Designing a minibinder for a Marinobacter DUF4864 protein

A tyrosine projected from a helix of the target, a DUF4864 domain-containing protein from Marinobacter, into the modelled binding site. Around it lay a hydrophobic patch spanning helix and strands, bordered by charged side chains.

Target sequence: MPPMRYLLTSLCLIALCLASHPSHADTLPAPDSVEPKTRGFMQQVANGKVTEAYGSLAPYLGVSQEPFDASAKEADTYFKKVFDRAGKTLDIARVKREAIDDHFYRETWLQKFAEAAMAWQFTFYQATDGWKLVGISYTTDIESLYSLY

Starting binder, 92 residues: GLKQDLKDFAENLLSSLVSSGALSKKKAEELQKEFNKEMEEAGDDLDKMEAKVKKVMGKVEKSLKEETKNRARNAAAILLLKIEIERNKQKQ

This is the structural model for those sequences.
């Protein structure tokens, strides 16, 4: 049996001393720490910086990077076409917070245009070392936001 | 106009799904043909455009593996947003 636990412990100590793995910077300590990150995301989307918005949440990712990057590219392409027709984003607002006890936390934000809105949802999961992003989605189905309660 | 914008958007989506291997070229051509036909059948009626977008994008979603279905949902959200923007501009 190789003592792999001792090697990982030594690497963790080195990582702790270096910015190469600031583990608390890669997770969120509580659901209340999420809002500054989702607000920052929404502000960047509002400014047309969709790829940068996704990039700002990538450090907290709890799922595979490749599908996340593909989703970022898709959203960037799509919202450029939206901005051509809709004009600029006029406002952002957090309109819903949901939780499944201390296991899942979800925020719903509106991206408001002059004549319509898109709802964005951010889902976080509490892993052993903090909260991780497990999903970003967007929809025009505003009605479903009422029906949960 | 709006109808051509919706057709072009659907074409870009279906081409992207083919390029990623999520959809066969033949199936994508069938879905594009159906989308274009449904948009023509809607005429200038925005409510009909909305219903037909939901119908065809539902078929696109059903044609995809579970792990890829969100791409159809994302595209549907954008198409429906474009229609809602136009609907509300006409009410001004």
């Amino acid at each position: 049996m190789p003592p792999m636990r001792y090697l990982l412990t030594s690497l963790c100590l080195i990582a702790l001393c270096l910015a190469s793995h600031p583990s608390h910077a890669d997770t969120l300590p509580a659901p209340d720490s999420v809002e500054p990150k989702t607000r920052g995301f929404m502000q960047q989307v509002a400014n047309g910086k969709v790829t940068e918005a996704y990039g700002s949440l990538a450090p907290y990712l709890g799922v595979s990077q490749e599908p996340f990057d593909a989703s970022a590219k898709e959203a960037d392409t799509y919202f450029k076409k939206v901005f051509d027709r809709a004009g600029k984003t006029l406002d952002i607002a957090r309109v819903k917070r949901e939780a499944i006890d201390d296991h899942f936390y979800r925020e719903t934000w509106l991206q408001k245009f002059a004549e319509a809105a898109m709802a964005w949802q951010f889902t976080f999961y509490q892993a052993t070392d903090g909260w991780k992003l497990v999903g970003i989605s967007y929809t025009t189905d505003i009605e479903s936001l009422y029906s949960l309660y | 106009g709006l109808k051509q914008d919706l057709k072009d958007f659907a074409e870009n989506l279906l081409s992207s799904l083919v390029s990623s291997g999520a959809l066969s070229k033949k199936k994508a051509e069938e879905l594009q043909k159906e989308f274009n036909k449904e948009m023509e059948e809607a005429g200038d009626d925005l409510d009909k455009m909305e219903a037909k977008v939901k119908k065809v994008m539902g078929k696109v979603e059903k044609s995809l593996k579970e792990e890829t279905k969100n791409r159809a949902r994302n595209a549907a959200a954008i198409l429906l947003l474009k229609i809602e923007i136009e609907r509300n501009k006409q009410k001004q």

All structures and binding effects here came from computational models, and none was measured.

That tyrosine was the target's Tyr78, which shared the patch with Phe79, Val82, Met118 and Tyr138. The binder laid its fourth helix across them, while its first helix ran beside the target's Lys81 and Arg85. Each variant made one substitution in the parent sequence, meaning the best design up to that point, and was compared with it.

Ile78→Leu changed a fourth-helix residue of the binder that nestled against the target's Tyr78, Phe79, Val82 and Tyr138. Predicted affinity after the substitution was greatly reduced, and no reliable bound arrangement emerged. Leucine is the same size as isoleucine but branches farther from the backbone, so shape probably mattered here.

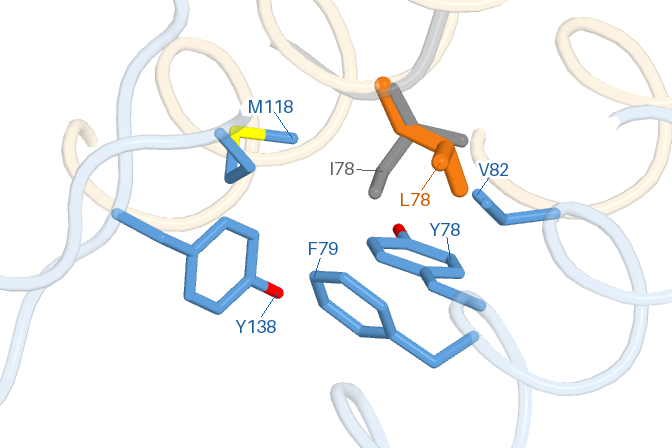
Binder Ile78→Leu overlaid on the parent's pose, with the old side chain gray, the new one orange, and target Tyr78, Phe79, Val82, Met118 and Tyr138 blue. Throughout, dashed lines are the polar contacts of just the one model drawn; some don't hold up in repeat predictions, and the text doesn't count them.

Asn12→Asp altered a residue of the binder's first helix that only grazed the target's Lys81. With this modification, computed affinity rose, and Asp12 was carried forward. Contact with Lys81 remained marginal, but a negative charge near that lysine may have attracted it without close packing.

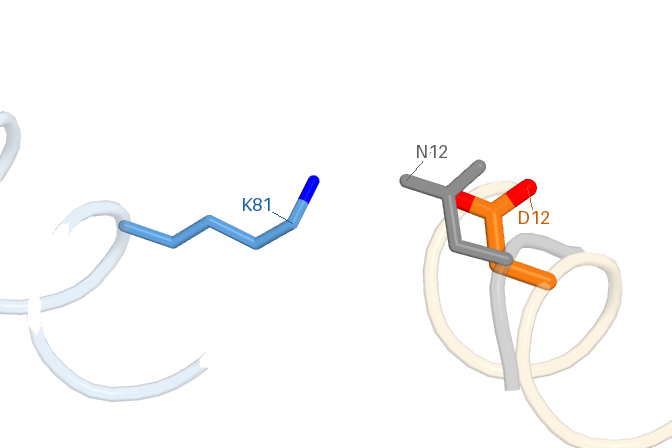
Binder Asn12→Asp beside target Lys81.

Leu81→Ile reshaped a side chain on the binder's fourth helix that rested on the target's Val82, Met118 and Thr140. Here the substitution sharply lowered predicted binding, and the binder could not be placed with confidence. Moving the branch next to the backbone likely spoiled the fit among those residues.

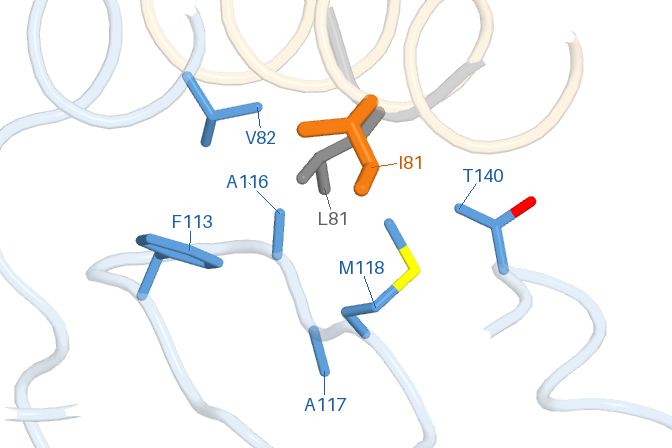
Binder Leu81→Ile overlaid on the parent's pose, with target residues including Val82, Met118 and Thr140.

Ile78→Gly removed the binder side chain that met the target's Tyr78, Phe79, Val82 and Tyr138. Expected affinity afterward was far lower, with no dependable model of the complex. Glycine presumably left the hydrophobic patch uncovered, and its flexibility may also have loosened the helix.

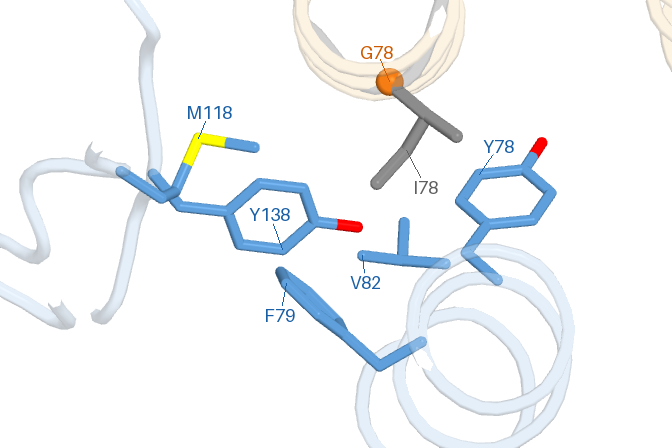
Binder Ile78→Gly overlaid on the parent's pose, among target Tyr78, Phe79, Val82, Met118 and Tyr138.

Arg71→Glu reversed a charge on the binder's fourth helix, where the arginine formed a salt bridge with the target's Glu74. With the binder so modified, predicted affinity fell steeply. No convincing pose was found, plausibly because an attractive pair had become two repelling acids.

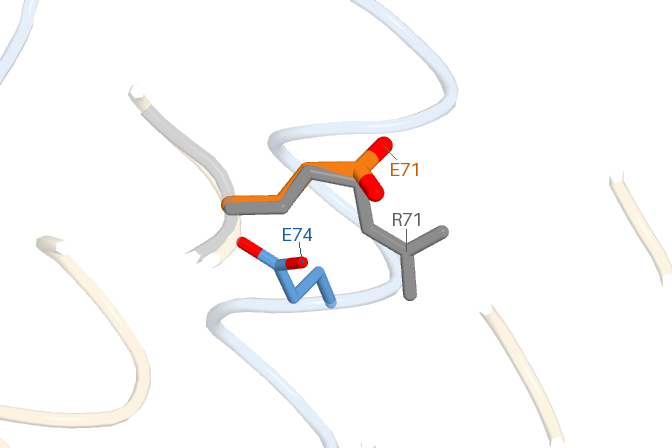
Binder Arg71→Glu overlaid on the parent's pose, beside target Glu74.

Asn74→Tyr, a turn along the same helix, replaced a binder residue that hydrogen-bonded to the target's Glu74 and leaned on its Tyr138. This substitution greatly lowered computed binding and left the binder's placement uncertain. The bulky ring probably could not fit where the small amide had.

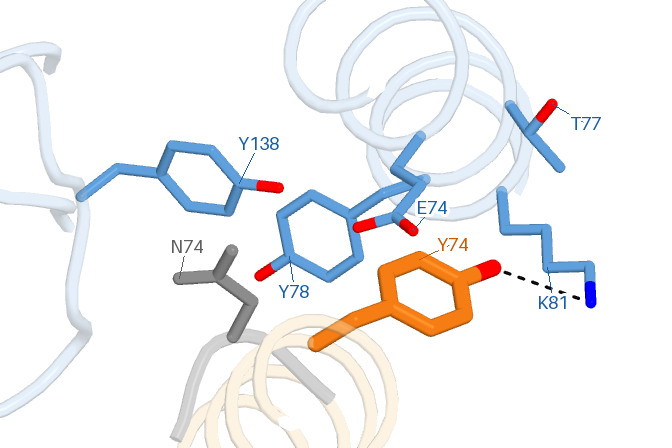
Binder Asn74→Tyr with target Glu74, Thr77, Tyr78, Lys81 and Tyr138.

Phe9→Val shrank a residue of the binder's first helix that touched the target's Tyr78 and Lys81. Predicted affinity after the change was greatly improved, and Val9 joined Asp12 in the parent sequence. Valine kept only the Tyr78 contact. Elsewhere, binder Ser16 gained packing and a hydrogen bond with target Glu74, and binder Asn70 hydrogen-bonded to the backbone of target Ile136. In exchange, binder Asn74 lost its hydrogen bond to target Glu74, and binder Lys82 came off target Arg85. The smaller side chain may have let both helices settle more favorably.

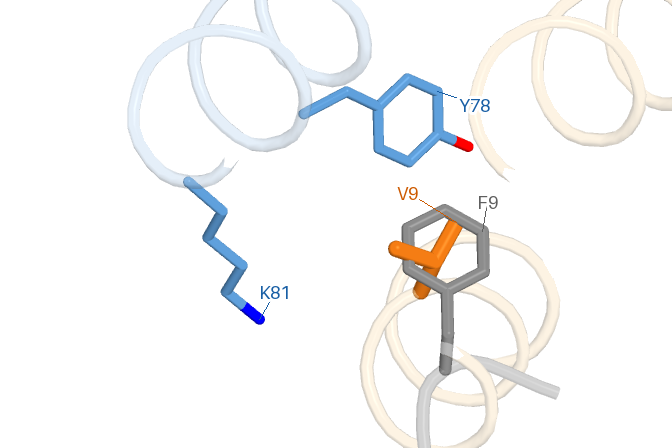
Binder Phe9→Val beside target Tyr78 and Lys81.

Ile78→Tyr put an aromatic ring where the binder's isoleucine contacted the target's Tyr78, Phe79, Val82 and Tyr138. Through this substitution, modelled affinity fell sharply. Of those partners, the tyrosine retained Tyr78 and Val82. The binder shifted, losing its Asp12 salt bridge to target Lys81, its Ser16 hydrogen bond to target Glu74 and its Asp5 packing against target Arg85. The ring was likely too large for the space.

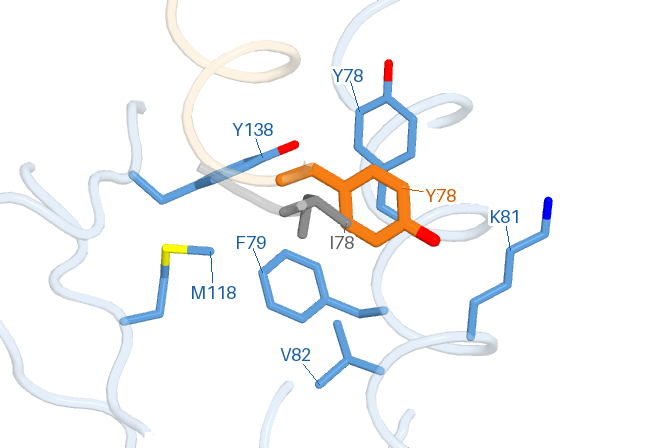
Binder Ile78→Tyr among target Tyr78, Phe79, Lys81, Val82, Met118 and Tyr138.

Leu13→Glu added a charge to the binder's first helix, where leucine merely brushed the target's Glu74 and Tyr78. Here the substitution lowered predicted binding by a wide margin, and no trustworthy pose remained. Such light contacts hardly explained the drop, although repulsion from Glu74 or disturbed packing within the binder could have contributed.

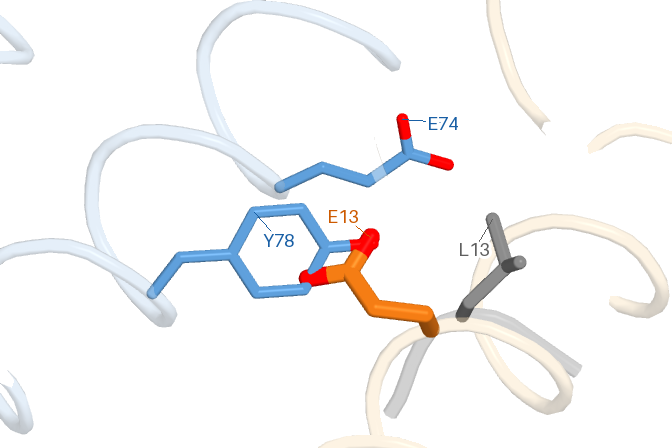
Binder Leu13→Glu overlaid on the parent's pose, near target Glu74 and Tyr78.

Arg73→Tyr replaced a residue on the binder's fourth helix in glancing contact with the target's Tyr138. Computed affinity afterward was much reduced, and the complex could not be modelled confidently. The arginine's contacts offered no clear explanation.

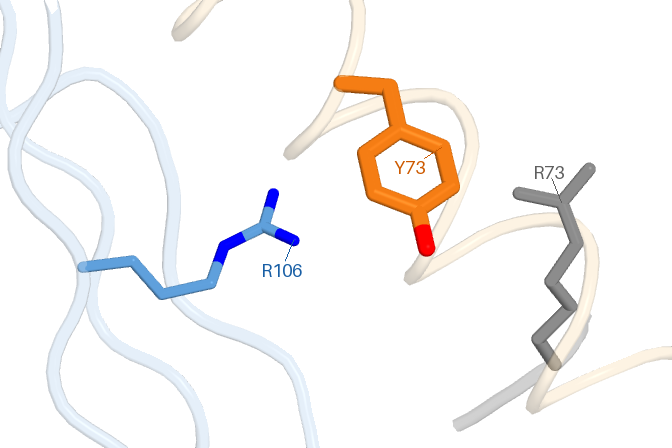
Binder Arg73→Tyr overlaid on the parent's pose, with target Arg106.

Lys82→Leu removed a positive charge from the binder's fourth helix, where the lysine now only skimmed the target's Lys81 and Val82. With this change, predicted affinity rose, and Leu82 entered the parent sequence. The leucine packed against target Val82 and Arg85. Binder Leu2 also reached Arg85, and binder Asp5 took over from Asp12 in forming a salt bridge with target Lys81, while binder Leu81 lost touch with target Phe113. The gain plausibly came from extra hydrophobic contact and less repulsion from the target's basic residues.

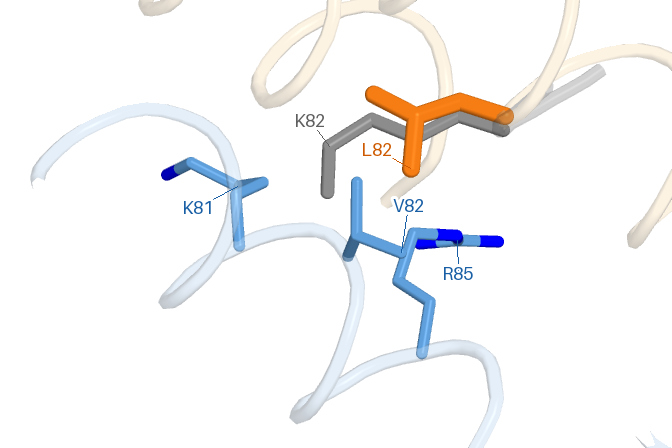
Binder Lys82→Leu beside target Lys81, Val82 and Arg85.

Leu80→Met changed a fourth-helix binder residue that only just reached the target's Thr140. Here the substitution kept expected binding about steady, and it was not retained. Methionine made fuller contact with Thr140, which apparently added little.

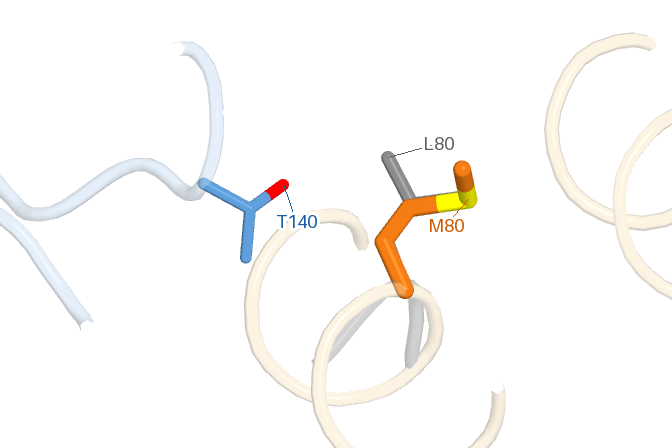
Binder Leu80→Met beside target Thr140.

Leu80→Gly stripped away the same binder side chain at the edge of the target's Thr140. Predicted affinity afterward was essentially unchanged, and the parent sequence kept its leucine. Glycine made no consistent target contact. Together with the methionine variant, this suggested that the position contributed little to binding.

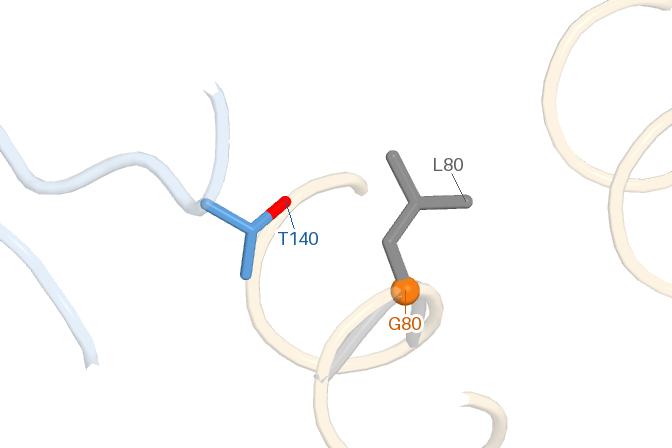
Binder Leu80→Gly beside target Thr140.

Leu2→Asp placed an acid near the start of the binder's first helix, where leucine lay against the target's Arg85. With the binder modified this way, computed affinity held roughly steady, so Leu2 stayed. Aspartate formed a salt bridge with Arg85, perhaps trading one interaction for another of similar worth.

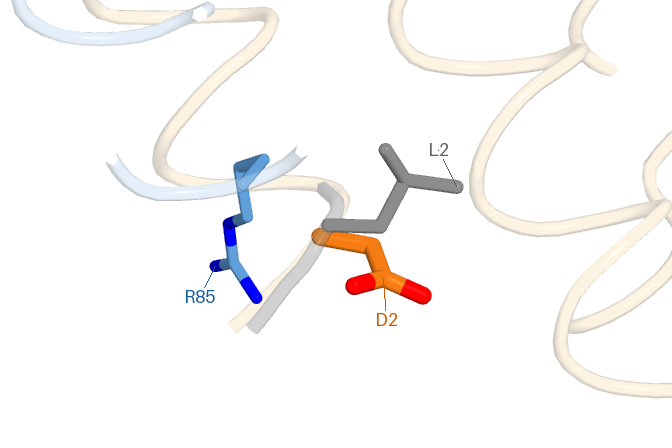
Binder Leu2→Asp beside target Arg85.

Glu67→Pro altered a residue early in the binder's fourth helix that had no lasting contact with the target. This substitution kept predicted binding about level and was not carried forward. The new proline touched the target's own Pro67. Proline often disrupts helices, but it may have been tolerated this near the start of one.

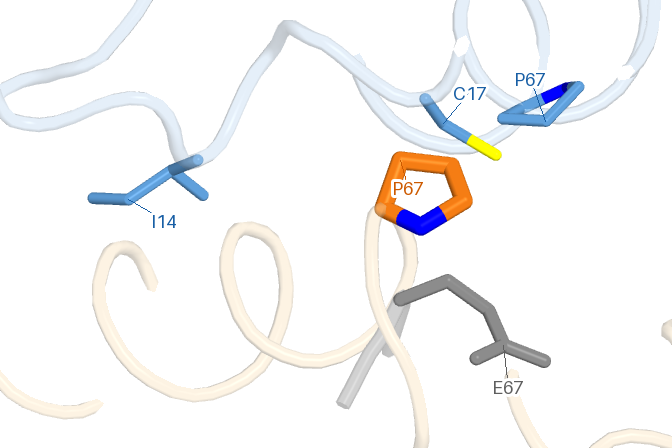
Binder Glu67→Pro with target Ile14, Cys17 and Pro67.

Ile78→Val trimmed one carbon from the binder side chain seated against the target's Tyr78, Phe79, Val82 and Tyr138. Modelled affinity after the substitution was about the same, and isoleucine remained. Valine touched both tyrosines but no longer Phe79 or Val82. Unlike leucine, glycine and tyrosine, it shares isoleucine's branch next to the backbone, suggesting that this beta-branched shape mattered more than full reach.

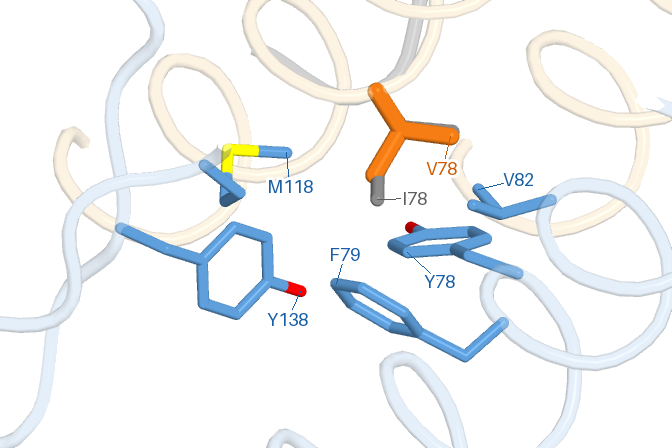
Binder Ile78→Val among target Tyr78, Phe79, Val82, Met118 and Tyr138.

The best design overall combined Asn12→Asp, Phe9→Val and Lys82→Leu. It was predicted to bind far better than the starting binder, and its interface was modelled with confidence.

Final binder: GLKQDLKDVAEDLLSSLVSSGALSKKKAEELQKEFNKEMEEAGDDLDKMEAKVKKVMGKVEKSLKEETKNRARNAAAILLLLIEIERNKQKQ

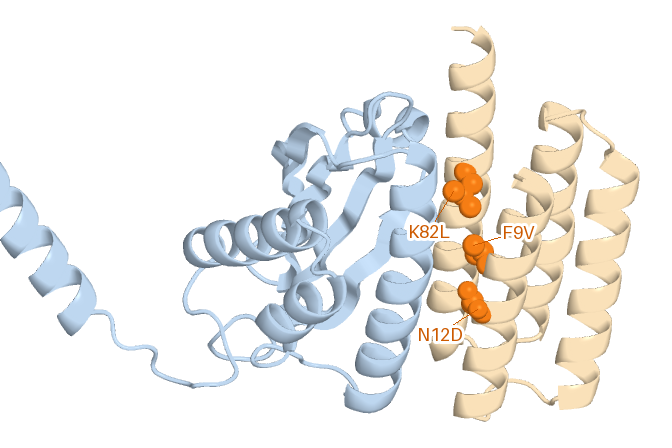
The whole final complex, with the target pale blue, the binder pale orange and the changed binder side chains Val9, Asp12 and Leu82 as orange spheres.

The predictions favored a binder whose fourth helix fitted the hydrophobic patch closely. That meant isoleucine or valine at binder position 78 against the target's Tyr78 and Tyr138, leucine over isoleucine at 81, and leucine over lysine at 82. On the same helix, they favored keeping Arg71 opposite the target's Glu74, the compact Asn74 and, for unclear reasons, Arg73. On the binder's first helix, they preferred valine to phenylalanine at 9, an acid at 12 near the target's Lys81, and leucine at 13. Binder positions 2, 67 and 80 tolerated the substitutions tried. The choices to avoid were leucine, glycine or tyrosine at 78, tyrosine at 73 or 74, and glutamate at 13 or 71, close to the target's Glu74.